# Substitutions in an antibody Fv against human alsin

Target sequence, from human alsin (ALS2): GYIASLHELATTERRFYSKLSDIKSQILRPLLSLENLGTTTTVQLLQEVASRFSKLCYLIGQHGASLSSFLHGVKEARSLVILKHSSLFLDSYTEYCTSITNFLVMGGFQLLAKPAIDFLNKNQELLQDLSEVNDENTQLMEILNTLFFLPIRRLHNYAKVLLKLATCFEVASPEYQKLQDSSSCYECLALHLGRK

Starting Fv, with each chain numbered sequentially: VH: EVQLVESGAEVKKPGSSVKVSCKASGGTFREYAISWVRQAPGQGPEWMGGIIPLMGSAKYAPKFQGRVTITADDFAGTVYMELSSLRSEDTAMYYCARESWWGDYFDYWGKGTTVTVSS VL: QSVLTQPPSVSAAPGQKVTISCSGSSSNIGNKFVNWYQQLPGTAPKLLIYDNKRRPSGIPDRFSGSKSGTSATLGITGLQTGDEANYYCGTWDSSLSAGYVFGGGTKLTVL

Modelled complex:
Amino acid sequence: GYIASLHELATTERRFYSKLSDIKSQILRPLLSLENLGTTTTVQLLQEVASRFSKLCYLIGQHGASLSSFLHGVKEARSLVILKHSSLFLDSYTEYCTSITNFLVMGGFQLLAKPAIDFLNKNQELLQDLSEVNDENTQLMEILNTLFFLPIRRLHNYAKVLLKLATCFEVASPEYQKLQDSSSCYECLALHLGRK
Amino acid sequence: EVQLVESGAEVKKPGSSVKVSCKASGGTFREYAISWVRQAPGQGPEWMGGIIPLMGSAKYAPKFQGRVTITADDFAGTVYMELSSLRSEDTAMYYCARESWWGDYFDYWGKGTTVTVSS
Amino acid sequence: QSVLTQPPSVSAAPGQKVTISCSGSSSNIGNKFVNWYQQLPGTAPKLLIYDNKRRPSGIPDRFSGSKSGTSATLGITGLQTGDEANYYCGTWDSSLSAGYVFGGGTKLTVL
């Protein structure tokens, strides 16, 4: 029901936040701390990716922290951050995905200098674990692509949870309509960003 | 181009409360964590807590949990800090500071405001 | 008592080099990125070094940072009288519900 769906949103948001935090702290920040990363252009594009990733990570962490008041019945569903501030979330996901797409189109991780490539190879087991890629023969570049496009999968999950919440209201109700409309927005964005 | 401005200095008696505001402008204020940091005379800075204005959730340092309340008015671009049950040890300069999304550092600071607690 | 320990003061002549240490633990410096702040007399703190060693735009390269184990070091070369200030290290600490902690500060005197 309603509480079970909110609990699912809260639990999965905390888990997703933990994963993004690990990617930031164990991969992005150490990588960008290296003396020689590559050309000025490649470094600038990667720094933009890291900036947008970090903004998204902050928003997701704060969203997860805010969900306890909904589980305790203090706030109504229409006040959920992913509904009330959906444009902030959609824009943040779009900005991040644009940044990673720009980086990859310009050559991406393949254009990094040897110290950066060596760092990524050294951490391949961690990268594979974080990306949830099961095939141990998967190439580093595919692992990295899967890892940095995990946020598109999360948008899809938001759409699913919003539909589950909608089923807790009558089809003719304004709550149902708002939840269904928001779910469609998240799903549409997920499909759009997935085409890149 | 980010600017943070705290409200004016305050003189308070022990046992009372103080509410200090911080107005932020420039950039994407709503999406940044804004923290309160205090500094007693001759001492180092001390982080009190922070908030992302649009999210409305605040995080507090354990030392201040229960005495400090941080809130935001995202349309006015203003963050508030209220410290209750004031003691003489609360006499300090109080800063608002913006936390960078990239890392765990404060890249912009207000000029600070003095809170004096005396009988 | 500061969670992060710094010497209370250091001094050197103009043109010389100083280092300022910051000692912590595995719950902060050992696991987190260290930042440094400069506070000139009568002013608010200003970010000087972030992510252990990186300089914001406008900070000259005579300011440097490093980290080893549970300790961090701020280096200042080519000392100028305008460098006379208090210097604070700062980092997140996971030991007590994840809070930001600062060192007690080091007063730099340029003689």

All structures and effects on binding described here are computed, not measured.

1. Heavy Asp104→Tyr, in CDR-H3, is predicted to weaken binding. A small acidic side chain gives way to a large aromatic one, but neither Fv can be placed reliably on the target, so contacts cannot explain the loss. The starting Fv remains the parent sequence.

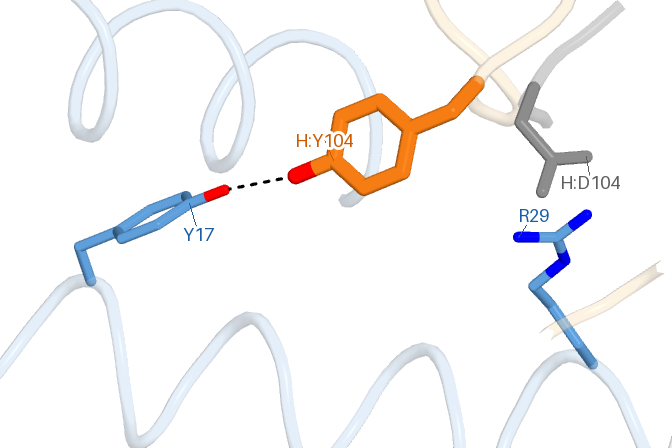
Heavy Asp104→Tyr with target Tyr17 and Arg29, showing the old side chain in gray, the new one in orange and target residues in blue. These views use one predicted model apiece and draw its polar contacts as dashes; the discussion ignores those that don't recur across predictions.

2. Heavy Leu54→His, in CDR-H2, is predicted to leave binding about the same. Exchanging an aliphatic side chain for a more polar ring leaves the binding geometry uncertain, so the mutant says little about this position's preferences. Leucine is retained.

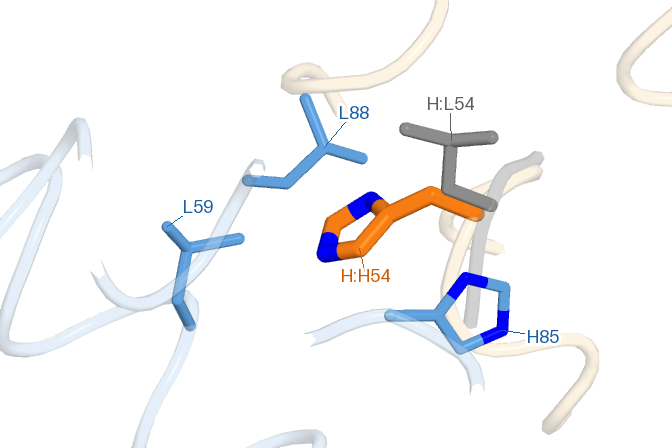
Heavy Leu54→His with target Leu59, His85 and Leu88.

3. Light Phe33→Gln, in CDR-L1, is predicted to weaken binding. Replacing the aromatic ring with a flexible amide may remove useful packing surface, although there is no dependable model of either complex to confirm this. The parent sequence is unchanged.

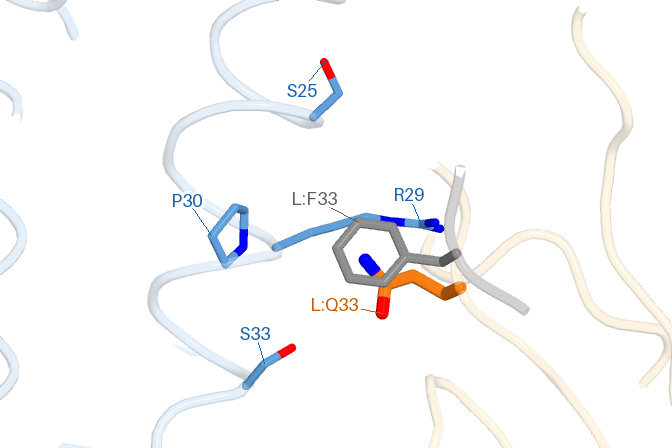
Light Phe33→Gln with target Ser25, Arg29, Pro30 and Ser33.

4. Light Phe33→Tyr is predicted to strengthen binding. The Fv now adopts a well-defined position, with the tyrosine against target Arg29. Aromatic rings pair well with arginine's flat, charged group, and the added hydroxyl may suit these polar surroundings better than a bare phenyl ring does. This mutant becomes the parent sequence.

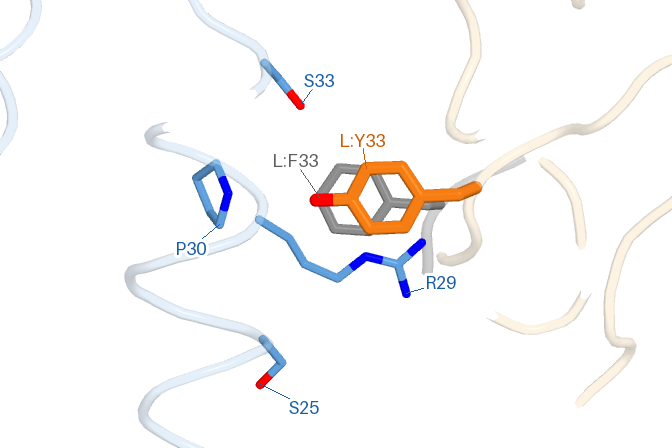
Light Phe33→Tyr with target Ser25, Arg29, Pro30 and Ser33.

5. In CDR-H2, heavy Met55→Phe is predicted to strengthen binding. Phenylalanine keeps methionine's contacts with target Gln62 and Val81 and adds target His63, while neighboring heavy Leu54 also comes to rest against target Val81. The broad, rigid ring probably fills this space between helices more fully. The substitution is carried forward.

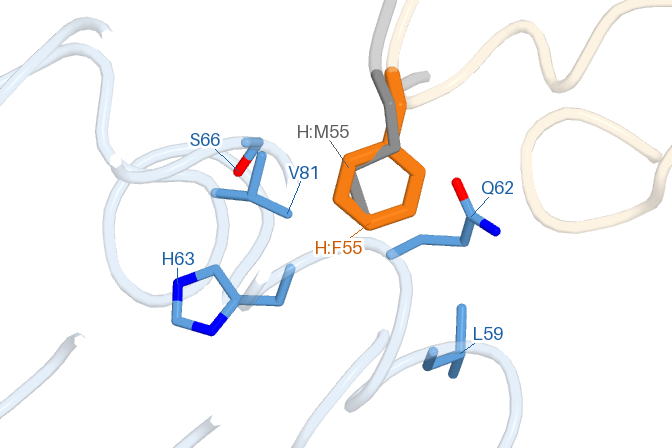
Heavy Met55→Phe with target Leu59, Gln62, His63, Ser66 and Val81.

6. Heavy Leu54→Ser is predicted to weaken binding. Leucine lies against target Val81, His85 and Leu88, whereas serine offers only a main-chain hydrogen bond to that histidine. Heavy Phe55 gains target Leu59, Leu88 and Phe89 but loses target His63. Farther away, light Lys53 loses its hydrogen bond to the backbone of target Ser33 and its salt bridge with target Glu35. The new contacts apparently cannot offset these losses, and leucine stays.

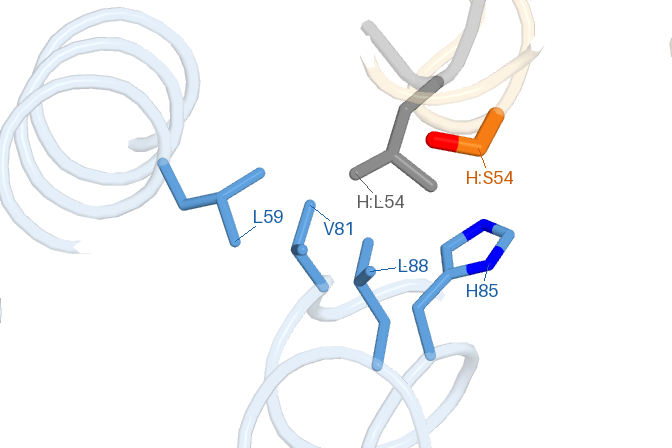
Heavy Leu54→Ser with target Leu59, Val81, His85 and Leu88.

7. In CDR-H3, heavy Trp101→Met is predicted to weaken binding greatly. Tryptophan covers target Ser54, Lys55 and Tyr58, and its main chain hydrogen-bonds to target Lys24. With methionine, the Fv has no reliable placement, suggesting that hydrophobic character alone is insufficient here. The parent sequence keeps tryptophan.

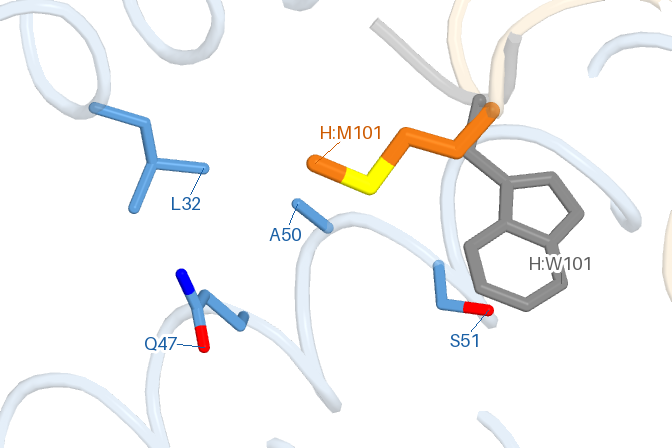
Heavy Trp101→Met with target Leu32, Gln47, Ala50 and Ser51, the parent Fv superimposed on the mutant's pose.

8. Heavy Trp102→Phe, at the next CDR-H3 position, is predicted to weaken binding sharply. This tryptophan nestles among target Leu28, Arg29, Leu32 and Ala50, with a main-chain hydrogen bond to target Lys24. The mutant complex is poorly defined, perhaps because a single ring cannot span this largely nonpolar patch. The substitution is discarded.

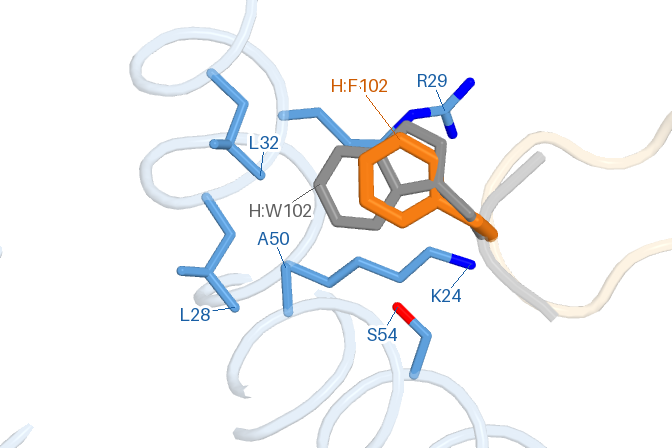
Heavy Trp102→Phe with target Lys24, Leu28, Arg29, Leu32, Ala50 and Ser54.

9. For heavy Gly103→Met, also in CDR-H3, the prediction is much weaker binding. Glycine only grazes target Lys24 and Arg29, yet replacing it leaves the Fv's position uncertain. The loop may lack room for a long side chain, or may need a backbone shape that glycine adopts readily. Glycine is kept.

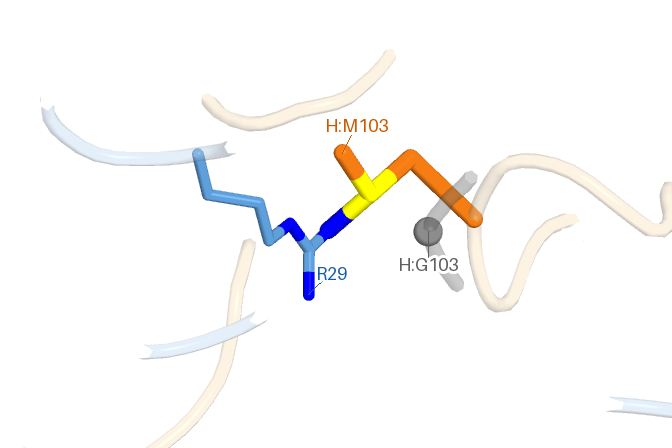
Heavy Gly103→Met with target Arg29.

10. Light Tyr33→Phe, which restores the starting residue, is predicted to weaken binding greatly. Tyrosine rests against target Arg29, and without its hydroxyl the complex can no longer be modelled with confidence, even with heavy Phe55 present. The hydroxyl therefore seems important, although no modelled hydrogen bond accounts for its effect. Tyrosine remains.

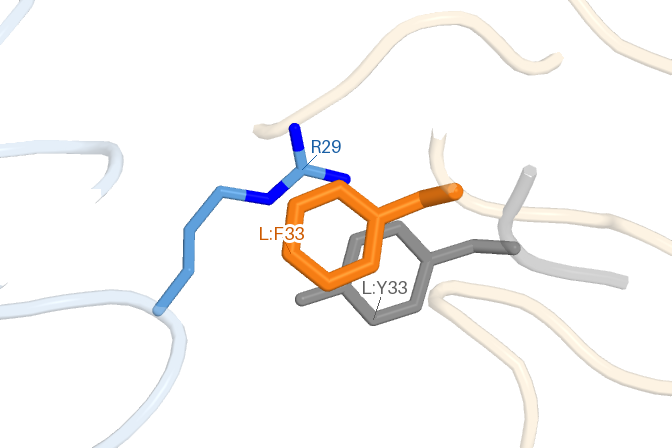
Light Tyr33→Phe with target Arg29.

11. Heavy Leu54→Ile is predicted to strengthen binding greatly. Isoleucine keeps the contacts with target Val81 and His85 but gives up target Leu88. Heavy Asp74, in the framework, now touches and hydrogen-bonds to target His85, and the main chain of heavy Trp102 gains a hydrogen bond to target Arg29. Branching closer to the backbone may seat the whole Fv better, since local packing alone does not explain the gain. This mutant becomes the parent sequence.

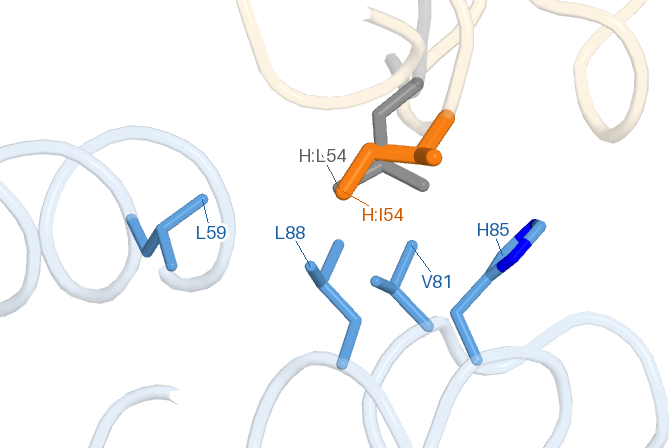
Heavy Leu54→Ile with target Leu59, Val81, His85 and Leu88.

12. With heavy Trp101→Gln, predicted binding is essentially unchanged. Glutamine still lies against target Lys55 and Tyr58, and its main chain hydrogen-bonds to target Ser54 as well as Lys24. Heavy Ala33 gains a main-chain hydrogen bond to target Tyr58, and heavy Phe55 reaches target Ser66. Heavy Trp102 gains contact with target Ser54 but loses its hydrogen bond to target Arg29. An aromatic ring thus appears dispensable in this setting. Glutamine may suit the polar surface better than methionine, but the two were tested in different parent sequences. Tryptophan is retained.

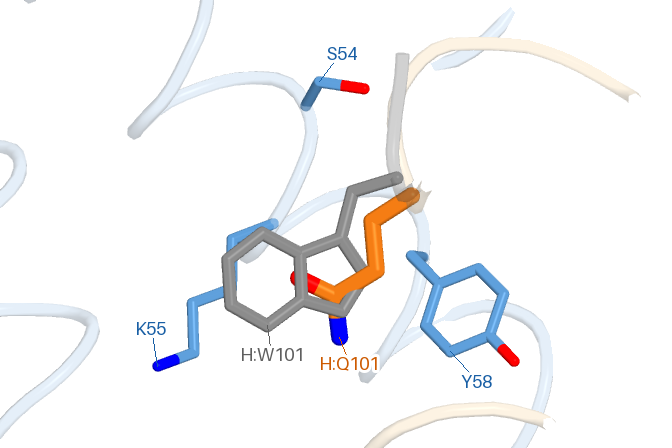
Heavy Trp101→Gln with target Ser54, Lys55 and Tyr58.

13. Heavy Ala33→Ser, in CDR-H1, is predicted to have little effect on binding. Both small side chains merely brush target Tyr58. Heavy Trp101 gains a main-chain hydrogen bond to target Ser54 and contact with target Leu59, while heavy Glu31 loses its packing against target Lys55. These shifts appear to balance, and alanine stays.

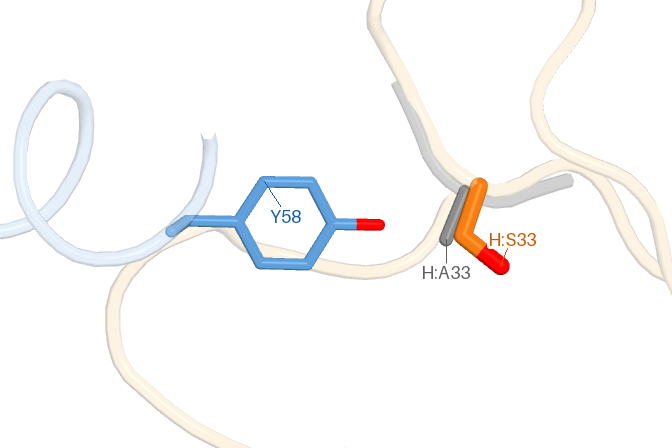
Heavy Ala33→Ser with target Tyr58.

14. Heavy Ile52→Ser, in CDR-H2, is predicted to strengthen binding slightly. Isoleucine simply rests against target Tyr58 and Gln62, whereas serine hydrogen-bonds to both and stays close against the glutamine. The main chain of heavy Ala33 also gains a hydrogen bond to target Tyr58, and heavy Phe55 reaches target Leu59 and Phe89. A small hydroxyl-bearing side chain probably matches these polar partners while letting its neighbors settle closer. The substitution is kept.

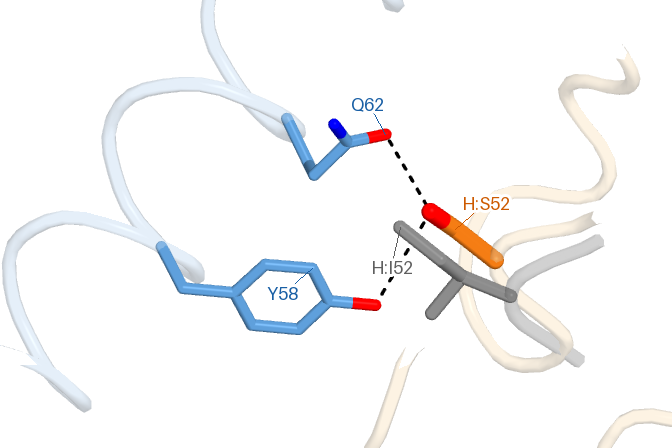
Heavy Ile52→Ser with target Tyr58 and Gln62.

The best design of the series combines heavy Ile52→Ser/Leu54→Ile/Met55→Phe with light Phe33→Tyr. It is predicted to bind far more strongly than the starting Fv, and its interface is modelled with confidence.

Final sequence: VH: EVQLVESGAEVKKPGSSVKVSCKASGGTFREYAISWVRQAPGQGPEWMGGISPIFGSAKYAPKFQGRVTITADDFAGTVYMELSSLRSEDTAMYYCARESWWGDYFDYWGKGTTVTVSS VL: QSVLTQPPSVSAAPGQKVTISCSGSSSNIGNKYVNWYQQLPGTAPKLLIYDNKRRPSGIPDRFSGSKSGTSATLGITGLQTGDEANYYCGTWDSSLSAGYVFGGGTKLTVL

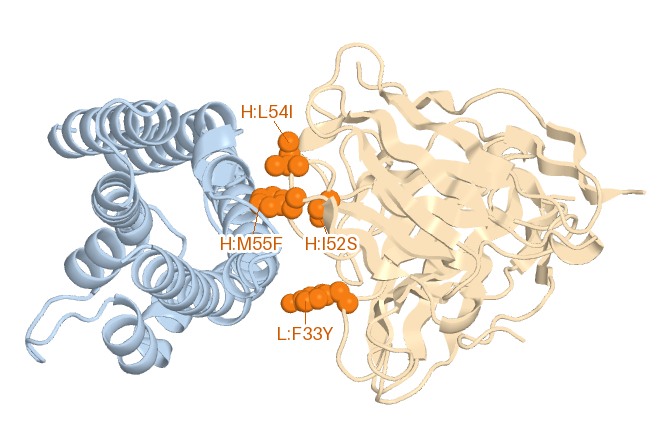
The final complex, with the target in pale blue, the Fv in pale orange and side chains that differ from the start as orange spheres.

Against this surface of alsin, the predictions favor tryptophan at heavy 102 for the patch around target Leu28 and Leu32, glycine at heavy 103, and tyrosine at light 33 beside target Arg29. Heavy 101 accepts tryptophan or, at least alongside heavy Ile54, glutamine. In CDR-H2, they favor isoleucine at heavy 54 and phenylalanine at heavy 55 around target Val81, with a slight preference for a small hydrogen-bonding serine at heavy 52, facing target Tyr58 and Gln62.

Modelled salt bridges complete the interface, although no mutant tests them directly: heavy Glu31 with target Lys55, heavy Asp74 with target Lys84, light Asp51 with target Arg29, and light Lys53 with target Glu35. The predictions argue most strongly against methionine at heavy 101 or 103 and phenylalanine at heavy 102 or light 33. They also disfavor serine at heavy 54 and, in the starting Fv, tyrosine at heavy 104 and glutamine at light 33.